User: The target is a bacterial Rieske domain-containing protein, possibly one domain of it: MSQRIKMCQVNELPAGRVVEKRIMARRVAVFNDRGTFYAIESDCKHMKASLAAGEVAEGVVTCRWHQWKYDLRTGECLGRPGMRLRTYPVEIVDDTIILVV

The starting binder is a nanobody: QVQLVESGGGLVQAGGSLRLSCAASGYTFSIDEIGWFRQAPGKEREGVAAMIRRDGSELYADSVKGRFTISRDKGKNTVYLQMDSLKPEDTATYYCAALVTDPGGLLGFQWGQGTQVTVSS

Predicted starting complex, target first:
Amino acid sequence: MSQRIKMCQVNELPAGRVVEKRIMARRVAVFNDRGTFYAIESDCKHMKASLAAGEVAEGVVTCRWHQWKYDLRTGECLGRPGMRLRTYPVEIVDDTIILVV
Amino acid sequence: QVQLVESGGGLVQAGGSLRLSCAASGYTFSIDEIGWFRQAPGKEREGVAAMIRRDGSELYADSVKGRFTISRDKGKNTVYLQMDSLKPEDTATYYCAALVTDPGGLLGFQWGQGTQVTVSS
């Protein structure tokens, strides 16, 4: 059974802004990469620093503190096979960004 | 809008100490993470030290561990970097940076303008 969680309005999330919410035992962040929105677990695997502090470029979020990189579509940690963050489907309904859990 | 203003940089001899300050100002904000980055000429910007609000942890780059200490003024939005036993390799522009939450609950990463630290041999 999936849940739909309202995260924010599209116009509230320009590039460089991030919305983050606790979803059960995880924190999930939505990033804007060139107009496409991605939802990914936001606790970096290296340390518990938030990927909401990360830099987004070309489908990749980079943790600013330790430079670990994650593919926004797959959650895969680049250069570290088998280390992956959970990703979540995102829907846009009436300019509202919806997380599908 | 949050503004981050660094101070305390300068020229110091190897083995010396400096204390950097970062004052954060702005109406109604919260700071989730705050710390220091540095960038030497020809190198990429790297994290130096940070305070992580999620679990209260302090992070340090391996190259500064045991020599640098991050701290925060209680009740104020000022963060310090105490830099002891300075080496020429510590020469860089030091930037304060923070993950901040605005009144609407959205997060953004903010940079200060930087302060120069030069360590002579």
């Amino acid at each position: 059974m999936s849940q739909r969680i309202k995260m924010c309005q599209v116009n509230e999330l320009p590039a460089g802004r991030v919305v983050e919410k606790r979803i059960m035992a995880r924190r999930v962040a939505v990033f804007n990469d060139r107009g496409t929105f991605y939802a990914i677990e936001s606790d970096c695997k290296h340390m518990k620093a938030s990927l909401a502090a990360g830099e987004v470029a070309e489908g990749v979020v980079t943790c600013r503190w330790h430079q670990w990189k994650y593919d926004l579509r797959t959650g895969e940690c680049l250069g570290r096979p088998g280390m992956r963050l959970r990703t979540y489907p995102v829907e846009i309904v009436d300019d509202t960004i919806i997380l599908v859990v | 809008q949050v503004q981050l203003v660094e101070s305390g940089g300068g020229l110091v001899q190897a083995g010396g100490s400096l204390r950097l300050s970062c004052a954060a100002s702005g109406y109604t904000f919260s700071i989730d993470e705050i710390g220091w980055f540095r960038q030497a000429p020809g190198k990429e910007r790297e994290g130096v030290a940070a305070m992580i609000r999620r679990d209260g942890s302090e992070l340090y780059a391996d190259s500064v561990k045991g020599r640098f200490t991050i701290s925060r003024d209680k009740g104020k939005n000022t963060v310090y970097l105490q830099m002891d036993s300075l080496k020429p390799e510590d020469t860089a522009t030091y930037y304060c940076a923070a993950l901040v939450t605005d009144p609407g609950g959205l997060l953004g990463f903010q940079w200060g303008q930087g302060t120069q630290v030069t360590v002579s041999s």

Where do they meet?

Model: The site includes a target stretch around R17 to E20, the helical A52 and A53, and loops carrying K48 to S50 and R64 to H66. The nanobody reaches it with all three CDRs and framework F37. Numbering is sequential along each chain, with no antibody scheme. Every structure and binding effect here is a computed prediction, and none is measured.

User: Each round alters the parent sequence, the best binder so far. Take L to F at position 99, in CDR3, where leucine rests against target A52 and A53.

Model: This is expected to hurt badly. No reliable bound arrangement emerges, so new contacts can't be read. The rigid ring may fit poorly against the helix.

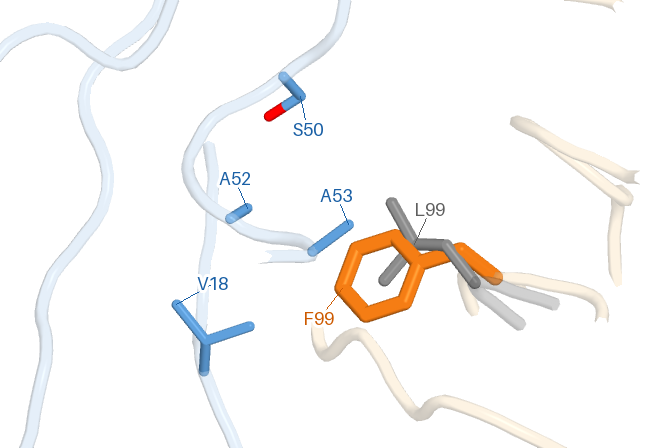
L to F at binder position 99 near target A52 and A53, with the old side chain gray, the new one orange and target residues blue. Dashes in these pictures mark polar contacts in a single prediction; some don't hold up in repeat predictions, and the text doesn't count them.

User: What about L to I at position 99, against the same alanines?

Model: That too is expected to hurt a great deal. Isoleucine keeps target A53 but loses A52, and binder L106 leaves target E12. The two side chains are equal in size, so shape probably matters: isoleucine branches closer to the backbone.

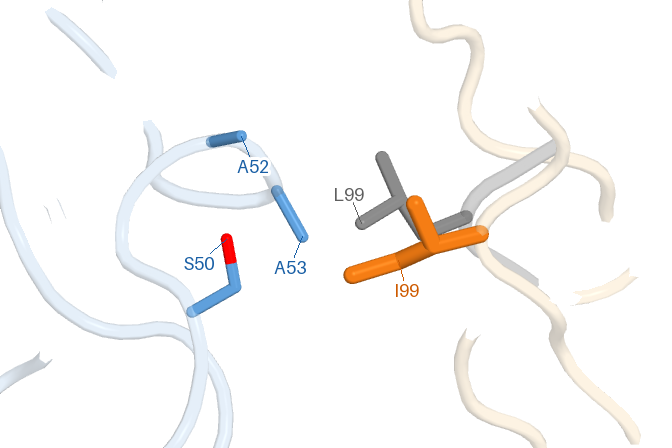
L to I at position 99, beside target S50, A52 and A53.

User: Try A to T at position 50, in CDR2. The binder's alanine lies against target W65.

Model: The swap is expected to hurt severely, leaving no dependable placement of the binder. A polar, branched side chain may sit awkwardly beside the tryptophan, though no contacts confirm this.

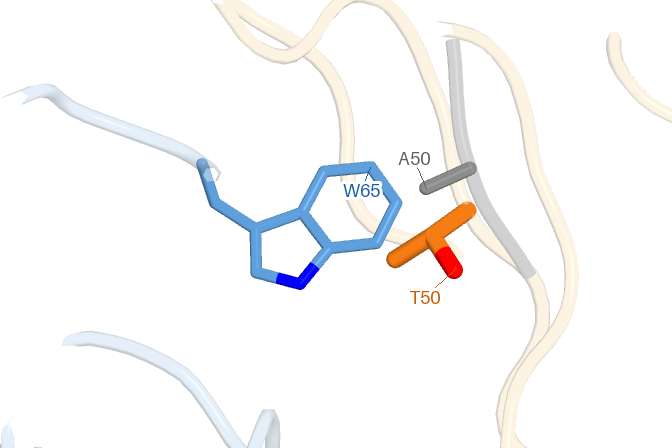
A to T at position 50, with target W65.

User: And F to L at position 109? This CDR3 ring meets target A53 and R64.

Model: It is expected to hurt. Leucine loses A53 and only grazes R64, while binder D102 loses its salt bridge to target R17. A flat ring likely spans this surface better.

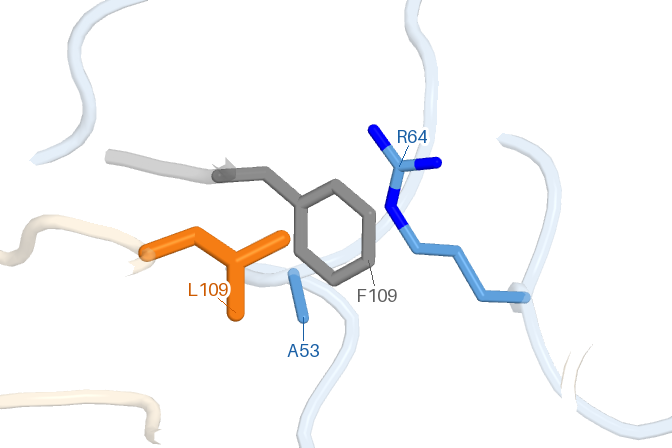
F to L at position 109, with target A53 and R64.

User: Consider R to Q at position 54, in CDR2. Arginine forms salt bridges with target E20 and D43, hydrogen-bonds to S50 and lies against the like-charged R27.

Model: Glutamine is expected to hurt. It makes no lasting target contact, although binder R53 now meets R27. Losing the pairing with the acids probably outweighs any relief from repulsion.

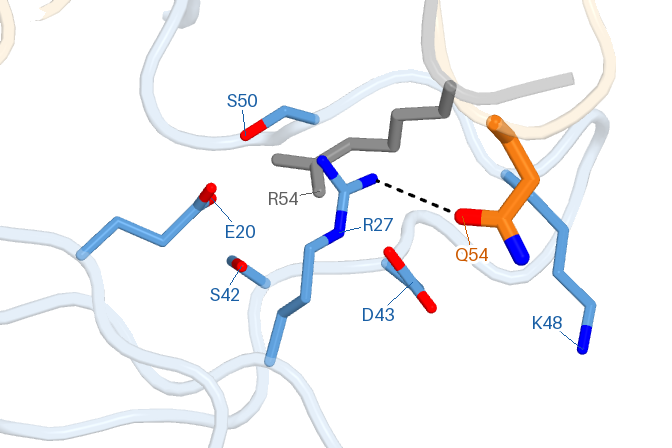
R to Q at position 54, among target E20, R27, D43 and S50.

User: Now combine L to T at position 99, L to F at position 107 and F to Y at position 109. L99 touches target A52 and A53, L107 makes a backbone hydrogen bond with V18, and F109 meets A53 and R64.

Model: Together they are expected to hurt. The binder shifts and T99 has no steady partner. F107 keeps the backbone bond and reaches the alanines, while Y109 retains the old ring's partners. Binder E33, I52 and D102 lose contacts, so the rearrangement may be the cost, but no single swap can be blamed.

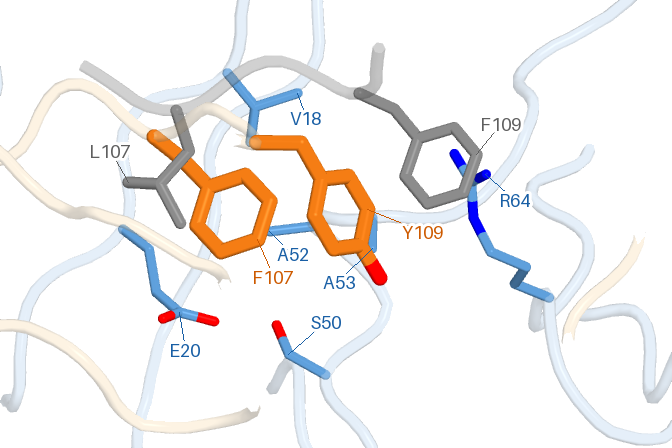
L to F at position 107 and F to Y at position 109, near target V18, A52, A53 and R64.

User: How about L to E at position 106, L to I at position 107 and G to F at position 108? In order, these CDR3 residues touch target E12 and V19, bond to V18's backbone and skim G16.

Model: The set is expected to hurt greatly, and the complex can't be modelled with confidence. An acid beside target E12 could be repelled, or replacing glycine could strain the loop; the effects can't be separated.

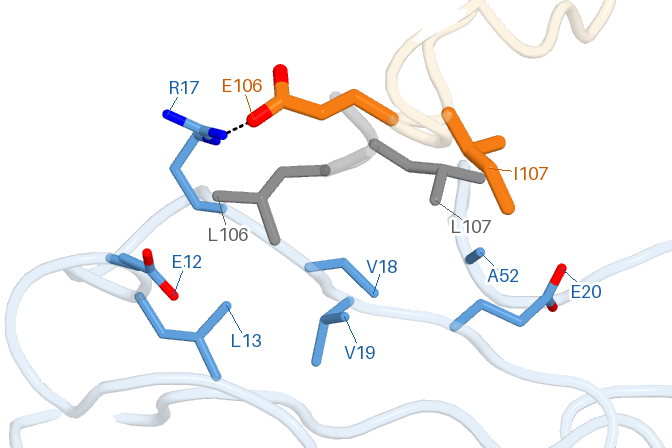
L to E at position 106 and L to I at position 107, near target E12, V18 and V19.

User: What does L to I at position 106 do alone? Leucine lies against target E12 and V19.

Model: It is expected to help, and becomes the parent sequence. Isoleucine keeps those partners and adds target C8, L13 and R17. Its early branch seems to fit this partly hydrophobic pocket more fully.

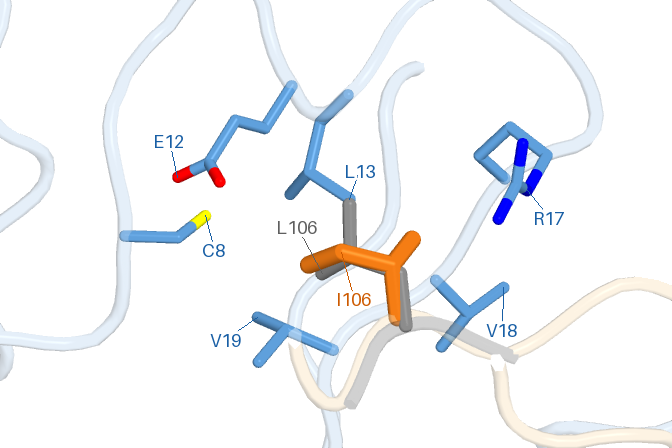
L to I at position 106, among target C8, E12, L13, R17 and V19.

User: Then I to M at position 106, in that same pocket?

Model: Methionine is expected to hurt. It loses target C8 while keeping the others. Like leucine, it lacks a branch next to the backbone, which supports the idea that the pocket prefers isoleucine's shape.

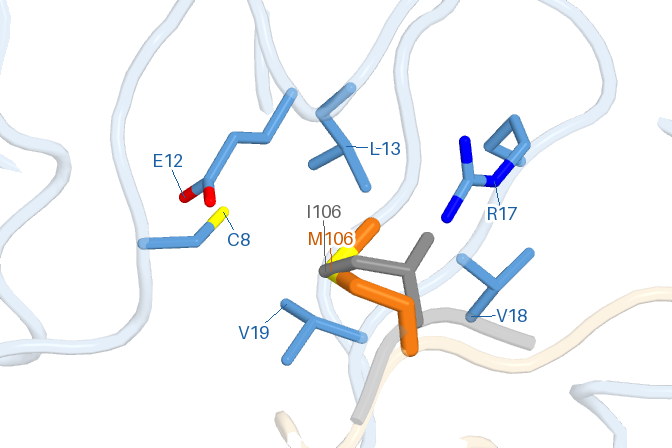
I to M at position 106, with target C8, E12, L13 and V19.

User: Revisit F to L at position 109. In this parent sequence, the ring touches target A53, R64 and W65.

Model: Again it is expected to hurt. Leucine holds only R64, and binder I106 slips off target E12. New hydrogen bonds elsewhere apparently don't make up for the ring.

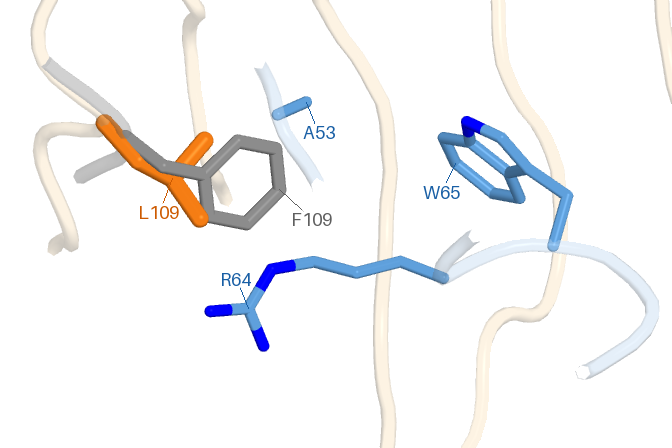
F to L at position 109, beside target A53, R64 and W65.

User: Take G to A at position 35, L to F at position 99 and L to P at position 107. G35, in CDR1, brushes target W65. L99 meets A52 and A53, and L107 touches V18 and E20, bonding to V18's backbone.

Model: This combination is expected to hurt heavily, with no trustworthy docking. F99 was already unfavorable alone, and proline lacks the amide hydrogen that backbone pairing may need. A35's share is unknown.

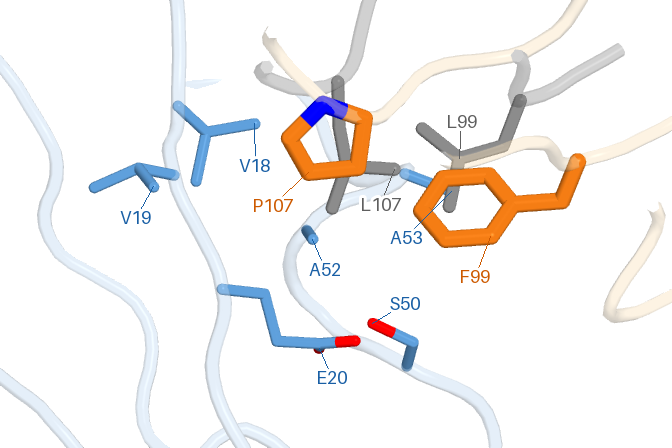
L to F at position 99 and L to P at position 107, near target V18, E20, A52 and A53.

User: What about just L to K at position 107, beside target V18 and E20?

Model: Lysine is expected to help, and joins I106 in the parent sequence. It keeps the backbone bond to V18 and lies along E20. A positive charge near that acid is a plausible reason.

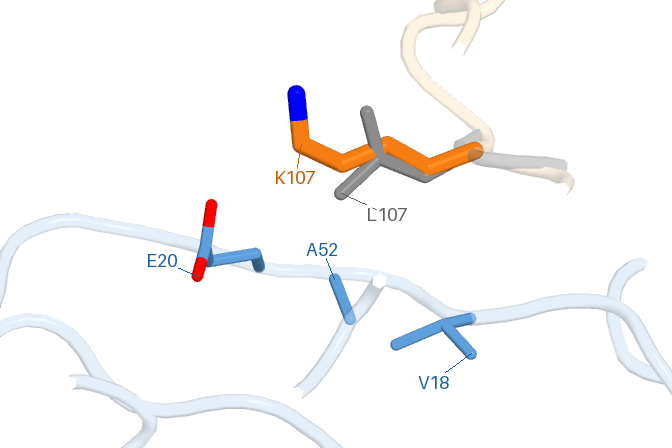
L to K at position 107, with target V18 and E20.

User: Next come I to F at position 52, L to D at position 59 and G to Y at position 108. In CDR2, I52 touches target A49, and L59 touches M47, W65 and H66. G108 skims G16 and R17.

Model: As a group they are expected to help, and all are carried forward. F52 spreads across target K48, A49 and W65, D59 trades its nonpolar contacts for a hydrogen bond to H66, and Y108 rests on R17. Binder S57 also reaches K48. Broader coverage by the rings may contribute, but the credit can't be divided.

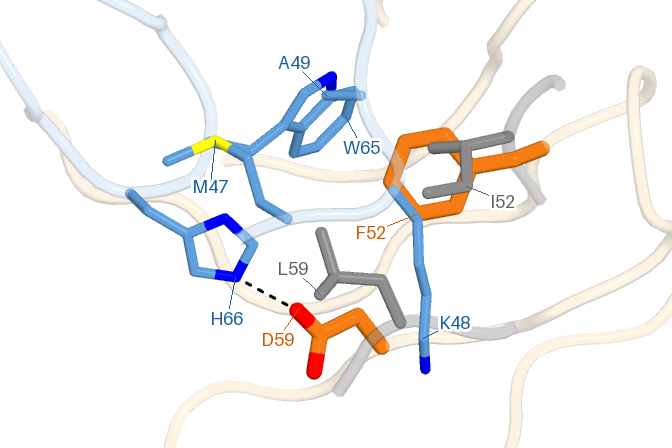
I to F at position 52 and L to D at position 59, near target K48, A49, W65 and H66.

User: How does L to I at position 99 fare now? Leucine still meets target A52 and A53.

Model: It is expected to hurt here as well. Isoleucine touches target A53 and W65 but again misses A52, and binder F37 loses target R64. Leucine's reach to both alanines appears to matter.

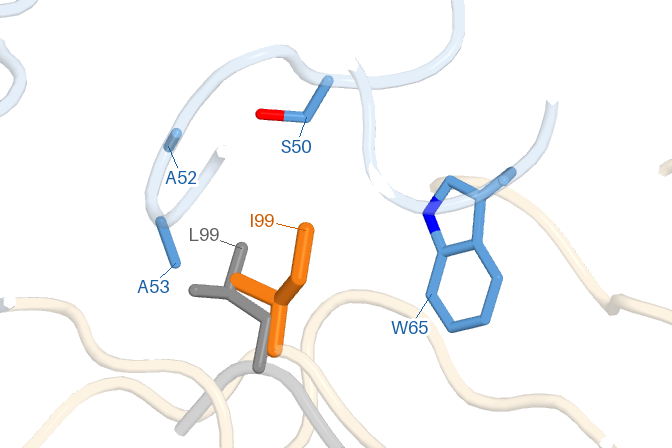
L to I at position 99, with target A52, A53 and W65.

User: Try D to Q at position 55, a CDR2 residue in glancing contact with target K48.

Model: Little change is expected, so D55 stays. Glutamine lies against K48 and hydrogen-bonds to its backbone. Giving up a negative charge near the lysine may offset those gains.

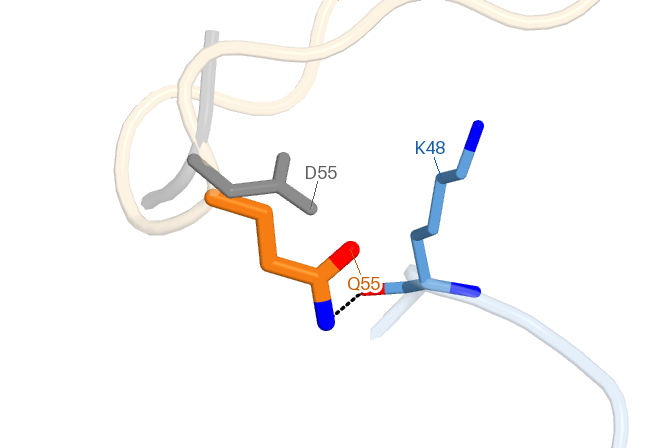
D to Q at position 55, beside target K48.

User: Consider A to Y at position 50, D to V at position 59 and Y to F at position 108. These binder residues respectively touch target W65, hydrogen-bond to H66 and rest on R17.

Model: The trio is expected to hurt. Y50 still meets W65 and F108 still meets R17, while V59 exchanges the hydrogen bond for contact with target M47 and W65. That lost bond is one candidate cause, and the bulk of Y50 is another.

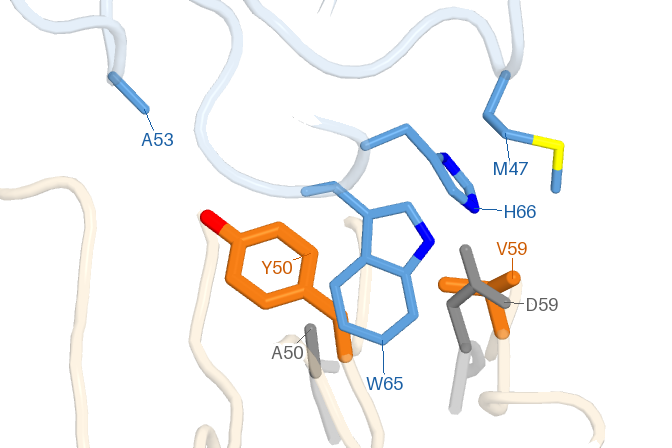
A to Y at position 50 and D to V at position 59, near target M47, W65 and H66.

User: And A to W at position 97, K to F at position 107 and F to E at position 109? A97, in CDR3, grazes target W65. K107 bonds to V18's backbone and now forms a salt bridge with E20, close to R27. F109 meets A53 and R64.

Model: These are expected to hurt sharply. W97 reaches target A53, R64 and W65, F107 touches V18, E20 and A52, and E109 pairs with R64. However, binder I106 loses target E12 and L13. The new contacts perhaps fail to repay the loss of lysine's charge, the ring at 109 and the pocket fit.

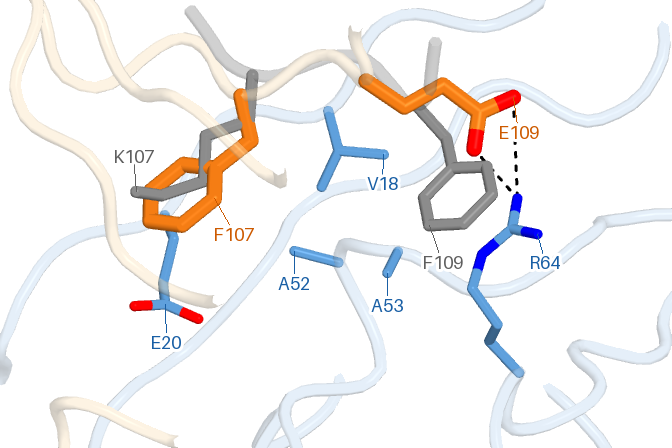
K to F at position 107 and F to E at position 109, near target V18, E20, A53 and R64.

User: What of S to T at position 57, in CDR2, where serine touches target K48?

Model: The effect is expected to be about neutral, and serine stays. Threonine only brushes target M47. Binder F52 gains target M47 and H66, while binder R54 loses D43 and moves away from R27, so the changes may cancel.

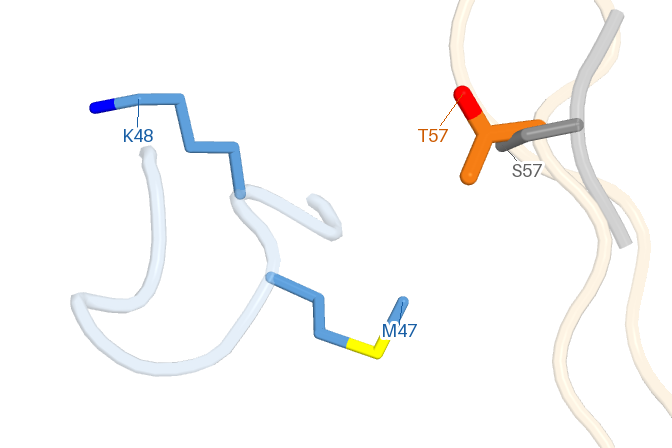
S to T at position 57, with target M47 and K48.

User: And K to F at position 107 alone, where lysine engages target V18 and E20?

Model: Phenylalanine is expected to hurt. It keeps the backbone bond and touches target V18, E20 and A52, but can't form the salt bridge. Charge seems more valuable here than added nonpolar contact.

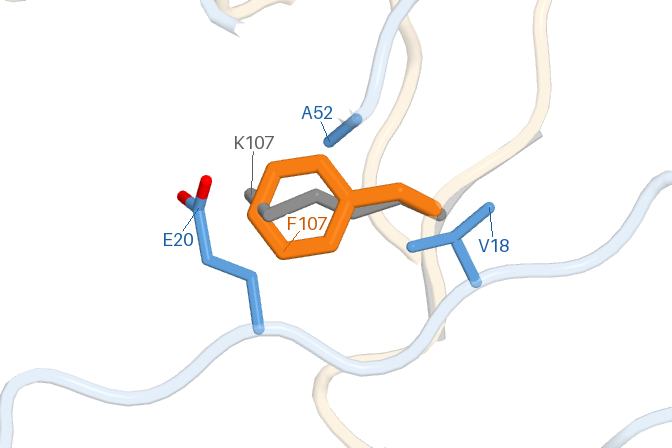
K to F at position 107, near target V18, E20 and A52.

User: Which design comes out best overall?

Model: The one carrying F52, D59, I106, K107 and Y108. It is predicted to bind far better than the start, and its interface is modelled with confidence.

Its sequence is: QVQLVESGGGLVQAGGSLRLSCAASGYTFSIDEIGWFRQAPGKEREGVAAMFRRDGSEDYADSVKGRFTISRDKGKNTVYLQMDSLKPEDTATYYCAALVTDPGGIKYFQWGQGTQVTVSS

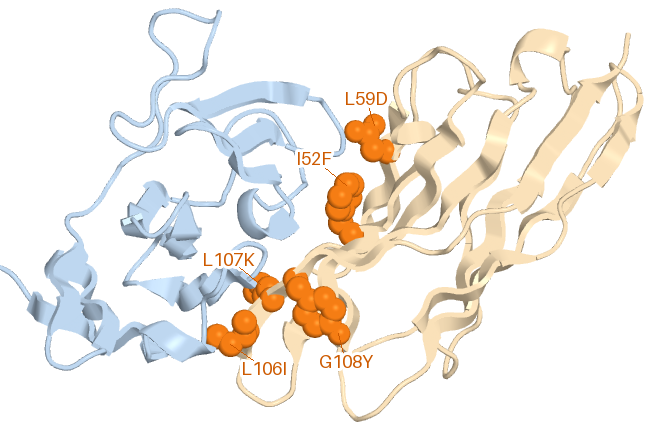
The whole final complex, with the target pale blue, the binder pale orange and side chains that differ from the start as orange spheres.

User: What does this target want from a binder?

Model: The predictions favor a closely fitted CDR3: leucine at 99 against target A52 and A53, isoleucine at 106 in the pocket by C8, L13 and V19, and an aromatic ring at 109 against A53 and R64. Position 107 pairs its backbone with target V18 and does best with lysine beside E20.

Elsewhere they favor arginine at 54 near target D43, while binder E33, F37 and A50 stay in contact with target W65. Binder F52, D59 and Y108 are supported only as a set, and positions 55 and 57 tolerate the modest swaps tried.

They argue against isoleucine or phenylalanine at 99, threonine at 50, methionine at 106, leucine at 109, and removing the positive charge at 54 or 107. Extra contacts alone don't reliably improve predicted binding; shape and charge have to suit the spot.